Mutating a minibinder against a Nocardiopsis SRPBCC protein

The target is an SRPBCC family protein from Nocardiopsis, or possibly one domain of it. The site considered here combines a helical stretch with nearby loops and part of a strand.

Target sequence: MIHNVHERVVAGTADEVWALLARLGSDDDPVWPKAGGITFRIPEGLRPGAPVLHGPMRYTVDEVEPGRRLSFHPPASRRSPLHRATHGFDLTPAGDGTRVRHTFTARGLRLHLMWALFLGRKHDTTLEALLDAVERGVATV

Starting binder, 71 residues: MARRRGRLDPSTPAGRRELRLLRREARRLVKRLRGLDEDDVDFIFDFARRFGSDVPADAIVDELERAVRAQ

Co-folded model of the target and the binder:
């Protein structure tokens, strides 16, 4: 089983962090890394059940708790390497700032092989760049 | 080692030939694994090509060899 965590304490309130995360997948997304070569879109907007277009992968928004939590369902297709993958963001207070935590949990031999080969490094790079963008975004407010 | 020669260039005949050999070896290895089949090998190679153009194809064979040894 894969259990992967990326987190950062940023110098903004949960509402300020949420203002950035709520634009994830939009036309003016301030946090998804543009240089990574894989797009992330939520064309219907951030709401439960909304389709997520993440490169070739298709899944849906699960929980949307403003200032607290954003999570995603695994893809319905059993052929997807992410079929048994859950992930999301949790925001918790940390002094005057906010701890932004992304957790990815997954099962399956196909995903484990892809994770070991390239997805793990791509995921780590992407999430750290996303957290950098959040940190910069709250610092300019 | 000699099997880790860096990335193969699929735009060249030599690169395409080596990729075919590595895919064939991967297909042979997967027959010794529980829970994977030849369709999974094709999926992994095709996915890596589309989204990880820098992934060394011999790394796929190495991971499969590791999986065979671990079971």
């Amino acid at each position: 089983m894969i259990h992967n965590v990326h987190e950062r304490v940023v110098a903004g309130t949960a509402d300020e962090v949420w203002a950035l995360l709520a634009r994830l997948g939009s036309d003016d997304d301030p946090v998804w890394p543009k240089a990574g070569g894989i797009t992330f879109r939520i064309p219907e907007g951030l709401r439960p059940g909304a389709p997520v277009l993440h490169g070739p992968m298709r899944y849906t928004v699960d929980e949307v708790e403003p200032g607290r939590r954003l999570s995603f369902h695994p893809p319905a297709s059993r052929r997807s390497p992410l079929h048994r993958a859950t992930h999301g963001f949790d925001l918790t207070p940390a002094g005057d700032g906010t701890r932004v935590r992304h957790t990815f949990t997954a099962r399956g031999l196909r995903l484990h092989l892809m994770w070991a080969l390239f997805l793990g490094r791509k995921h780590d790079t992407t999430l750290e760049a996303l957290l950098d963008a959040v940190e910069r975004g709250v610092a300019t407010v | 080692m000699a099997r880790r020669r860096g990335r193969l260039d699929p735009s060249t005949p030599a690169g395409r030939r080596e990729l075919r050999l590595l895919r064939r070896e991967a297909r042979r290895l997967v027959k010794r694994l529980r829970g994977l089949d030849e369709d999974d090998v094709d999926f992994i190679f095709d996915f890596a090509r589309r989204f990880g153009s820098d992934v060394p194809a011999d790394a796929i064979v190495d991971e499969l060899e590791r999986a065979v040894r671990a079971q």

Every structure here is computed, and every verdict on binding comes from those predictions rather than from measurement. Each step mutates the running best, initially the starting binder, which the prediction cannot place reliably on the target.

Do F43E and I44A, in the binder's second helix, weaken or strengthen its predicted grip? Neither original residue has known contacts. They weaken it. The binder remains unplaced, though losing two large hydrophobic side chains may matter.

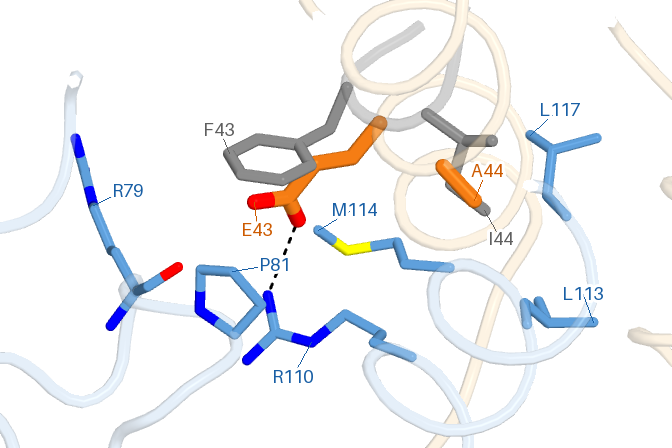
F43E and I44A near target Pro81, Arg110, Leu113 and Met114, with old side chains gray, new ones orange and target residues blue. Throughout, dashed lines are the polar contacts of just the one model drawn; the text counts only contacts that most of the models share.

Do F43R and F51E, at two second-helix positions without assigned partners, cost anything in predicted binding? Yes, binding is lost. No dependable pose emerges, and charged groups may be poor substitutes for these rings.

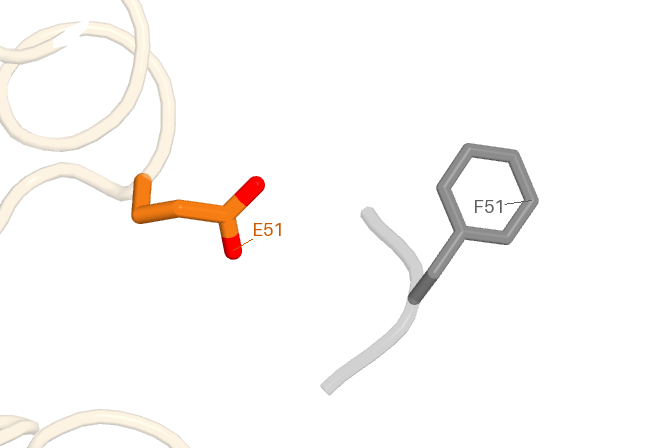
F51E, with the old binder overlaid on the new pose and no target residue close enough to draw.

Would the A48L and F51K variant, altering the same unplaced helix, be preferred over the running best? No, the running best is predicted to bind better. Placement stays uncertain, so contacts cannot say whether added bulk or charge matters.

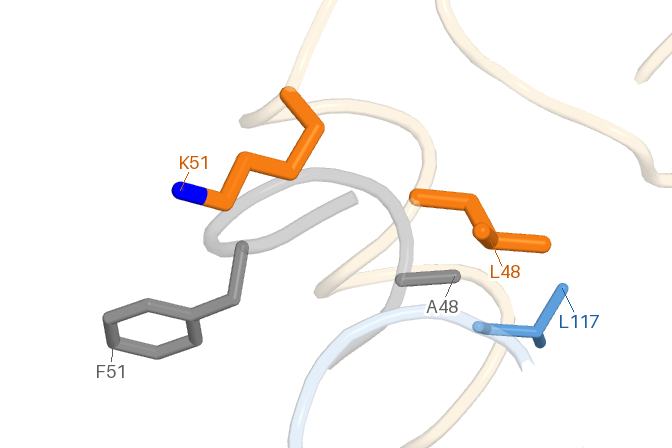
F51K and A48L near target Leu117, with the old binder overlaid on the new pose.

Is predicted binding worse or better with F47I and F51H, which replace two second-helix rings of unknown contacts? Worse. The binder still finds no settled position, and the smaller side chains may offer too little nonpolar surface.

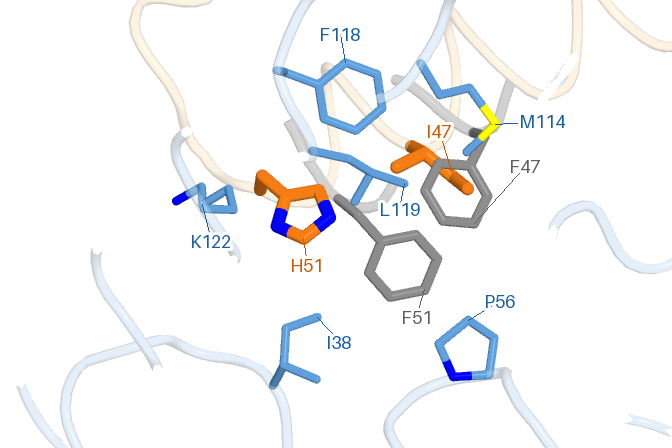
F51H and F47I near target Ile38, Pro56, Met114 and Phe118.

Were the binder to carry F43E and, in its third helix, A59Y, how would it fare? Neither site has an established partner. Likely worse than the running best, by prediction. The pose stays unresolved, and any benefit from tyrosine fails to offset the rest of the change.

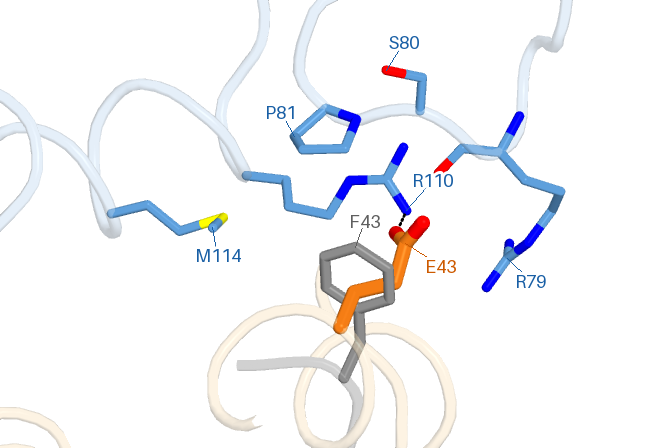
F43E near target Arg79, Pro81, Arg110 and Met114.

Do F43H and F51R, again replacing phenylalanines without defined contacts, impair predicted binding? Yes, it is impaired. No trustworthy pose appears, but the repeated setbacks suggest that polar side chains suit these positions poorly.

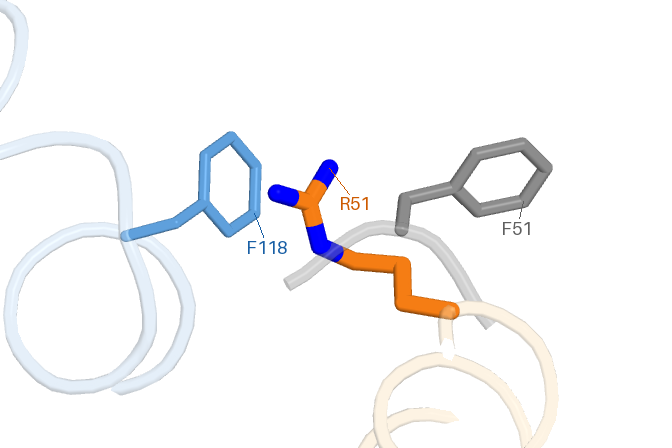
F51R near target Phe118, with the old binder overlaid on the new pose.

Do L36N, in a binder loop, and A48V, in the second helix, weaken or strengthen the modelled grip? Neither original has identifiable contacts. They weaken it. The variant is also unplaced, leaving the cause open.

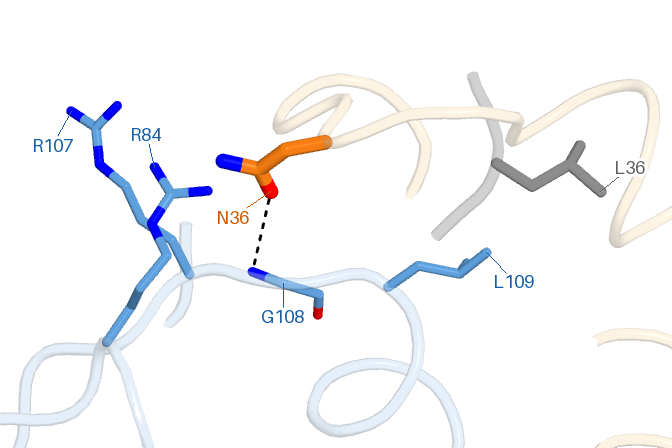
L36N near target Arg84, Arg107 and Leu109, with the old binder overlaid on the new pose.

Do D40H and E63D, at second- and third-helix acids with no known partners, cost any predicted binding? Yes, binding suffers. One removes a negative charge and the other shortens a side chain, but without a credible pose neither can be blamed.

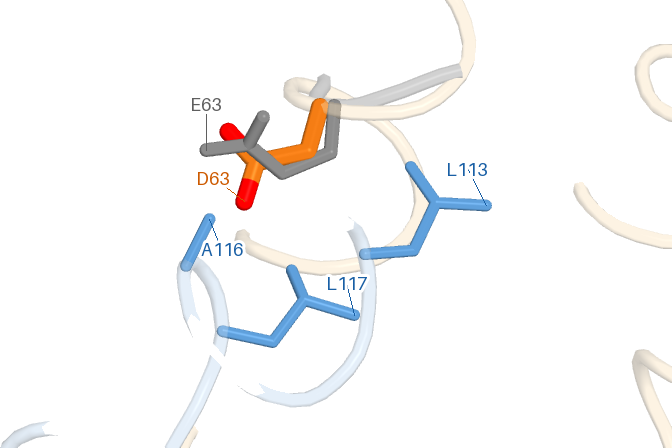
E63D near target Leu113, Ala116 and Leu117.

Would F47Y in the second helix, with S53V in the following loop, be preferred over the running best? Neither site has assigned contacts. Yes, the variant is predicted to bind far better and becomes the running best. Tyr47 rests against target Pro56, Pro81 and Met114 and hydrogen-bonds to the Pro56 backbone, while Val53 meets target Phe118 and Lys122. The added hydroxyl and nonpolar surface plausibly anchor the pose, though their shares cannot be separated.

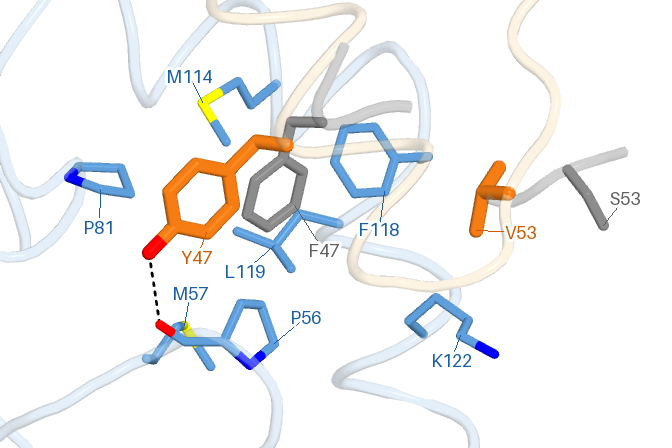
F47Y and S53V near target Pro56, Pro81, Met114, Phe118 and Lys122.

Is predicted binding worse or better with R50D and A59E? Binder Arg50, in the second helix, lies against target Pro56, and Ala59 grazes target Leu117. Far worse. The binder loses its defined pose, perhaps because carboxylates are costly to bury beside nonpolar residues.

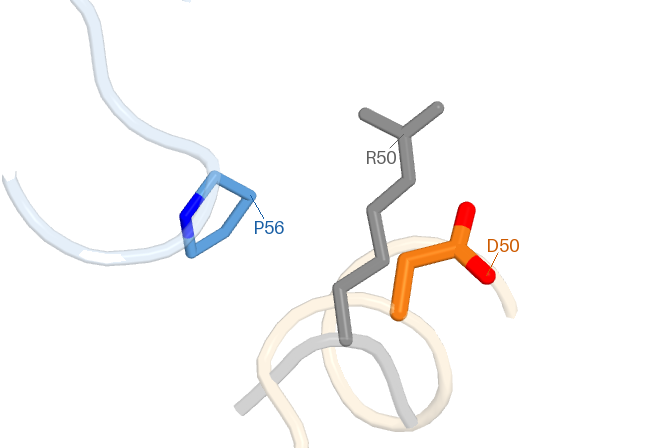
R50D beside target Pro56.

How would the binder fare with I44V and E63V? Its Ile44 touches target Leu113 and Met114, and its Glu63 touches target Leu117. Likely worse than the running best, by prediction. Both valines keep those partners, but binder Leu33 loses target Leu109 and binder Leu36 loses target Arg110. Shorter side chains may subtly alter the seating.

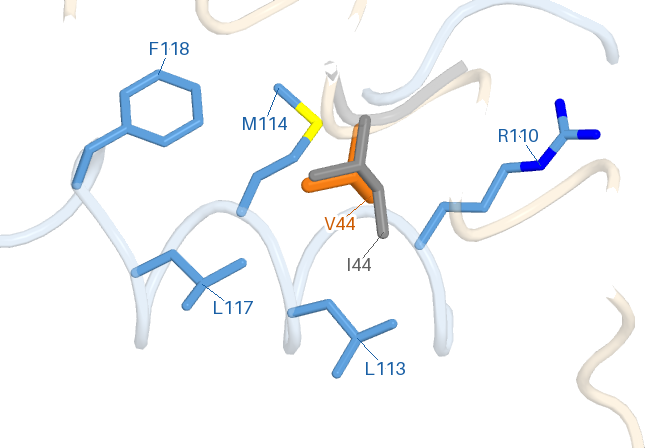
I44V near target Arg110, Leu113, Met114 and Leu117.

Do L36I and R50Y impair predicted binding? Binder Leu36 contacts target Leu109 and Arg110, and Arg50 contacts target Pro56. Yes, it is impaired. The replacements keep these partners and binder Phe51 gains target Lys122, but Tyr47 loses its hydrogen bond to target Pro56, which may contribute.

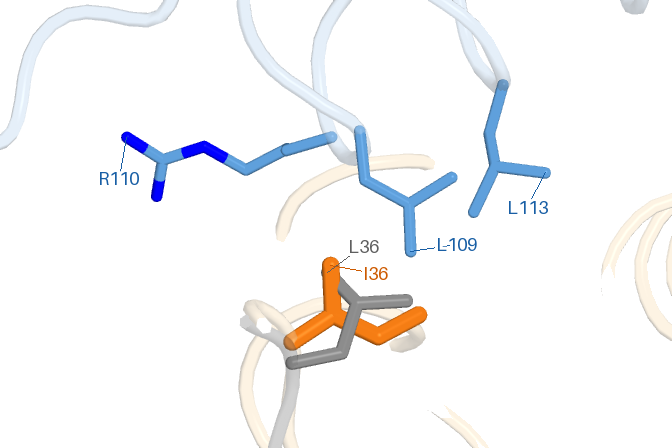
L36I near target Leu109, Arg110 and Leu113.

Do R23M, in the first helix, and R66K, in the third, weaken or strengthen the predicted grip? Neither arginine touches the target consistently. They strengthen it, and both are carried forward. The new residues also lack steady contacts, yet binder Ile44 gains target Arg110 and the Phe51 backbone hydrogen-bonds to target Lys122. The effect appears indirect, and the contacts do not reveal its cause.

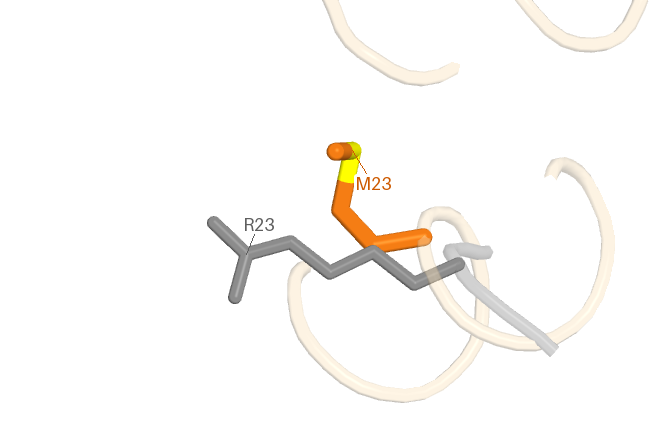
R23M, with no target residue close enough to draw.

Do I60W and E63V cost any predicted binding? Both third-helix residues touch target Leu117, and Glu63 also meets target Ala116. Yes, some binding is lost. Those contacts persist, but binder Leu33 parts from target Leu109. It also does so in the earlier E63V variant, so tryptophan's bulk need not be responsible.

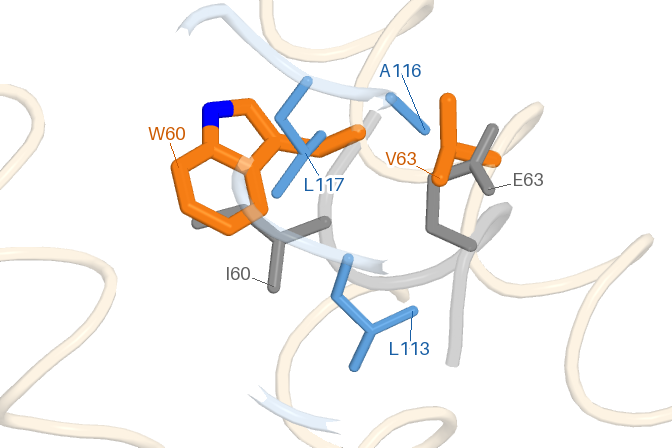
E63V and I60W near target Leu113, Ala116 and Leu117.

Would Y47I with V55A be preferred? Binder Tyr47 contacts target Pro56, Met57, Pro81 and Met114, and loop residue Val55 contacts target Leu117 and Phe118. No, the running best is predicted to bind far better. Ile47 only brushes target Met114 and Phe118, and Ala55 has no lasting partner. The pose shifts, forming contacts elsewhere but detaching binder Leu33 and Leu36 from target Leu109. The smaller side chains probably leave the site underfilled.

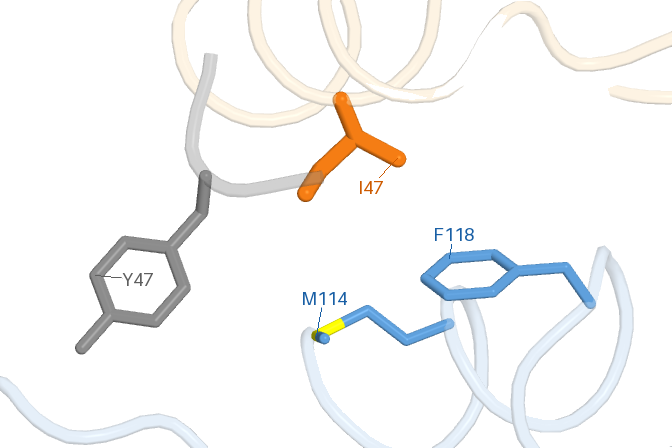
Y47I near target Met114 and Phe118, with the old binder overlaid on the new pose.

Is predicted binding worse or better with L33N and F43S? Binder loop residue Leu33 touches target Leu109, and Phe43 touches target Pro81, Arg110 and Met114. Far worse. Asn33 scarcely reaches Leu109, Ser43 makes only a hydrogen bond to Arg110, and binder Glu63 loses target Ala116. That bond apparently cannot replace the lost hydrophobic burial.

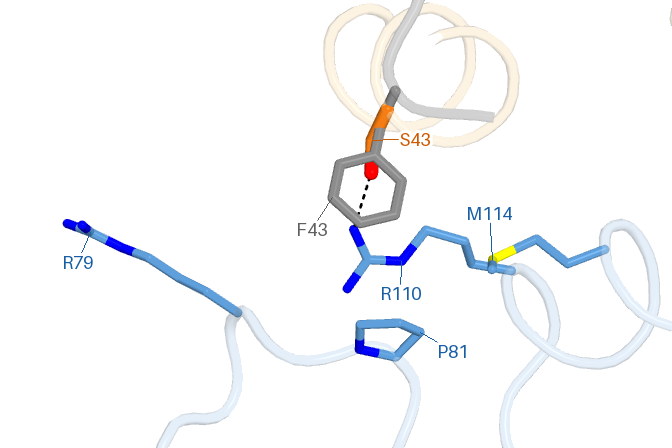
F43S near target Arg79, Pro81, Arg110 and Met114.

Were the binder to carry I44V and E63M, how would it fare? Its Ile44 meets target Arg110, Leu113 and Met114, and its Glu63 meets target Ala116 and Leu117. Likely far worse than the running best, by prediction. Val44 loses Arg110, and Met63 trades Ala116 for Leu113. Binder Leu33 and Leu36 again lose target Leu109 and Arg110, respectively, and Phe51 loses its hydrogen bond. Both I44V variants loosen the same loop, hinting that isoleucine's extra carbon helps seat it.

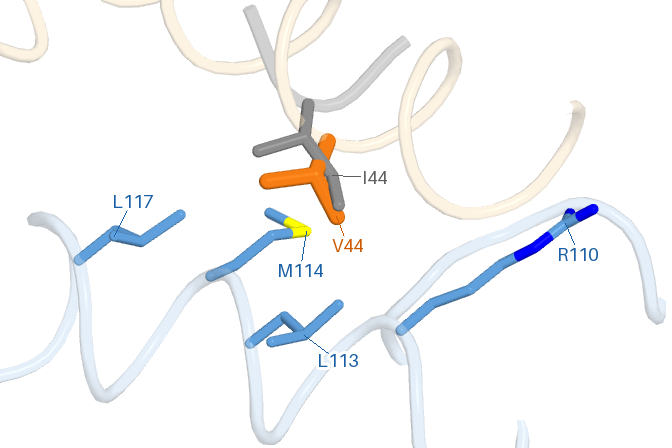
I44V near target Arg110, Leu113, Met114 and Leu117.

The best design overall carries R23M, F47Y, S53V and R66K. It has a confidently modelled interface and is predicted to bind far better than the start.

Final sequence: MARRRGRLDPSTPAGRRELRLLMREARRLVKRLRGLDEDDVDFIFDYARRFGVDVPADAIVDELEKAVRAQ

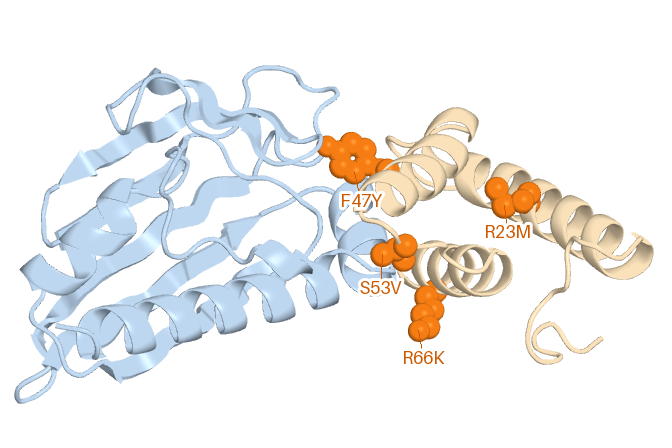
The final complex, with the target pale blue, the binder pale orange and side chains that differ from the start as orange spheres.

The predictions favor a largely hydrophobic face centred on the binder's second helix. They favor aromatic rings at Phe43, against target Pro81, Arg110 and Met114, at Tyr47, against target Pro56, Met57, Pro81 and Met114, and at Phe51, against target Ile38, Pro56, Met57, Phe118 and Leu119. The Tyr47 hydrogen bond is not a steady feature of the final model, so the ring may matter more than that bond.

Aliphatic binder residues surround these rings: Leu33 and Leu36 on target Leu109, Ile44 and Leu64 on target Leu113, Ala48 and Val53 on target Phe118, and Val55 and Ile60 on target Leu117. The polar links are a salt bridge from binder Asp40 to target Arg110 and a hydrogen bond from the Phe51 backbone to target Lys122. Binder Arg50 and Glu63 also contribute side-chain contact.

The predictions disfavor shrinking the hydrophobic anchors or making them polar, adding acids at binder positions 50 and 59, and replacing Glu63. Because every step pairs two mutations, these preferences are inferences about individual positions.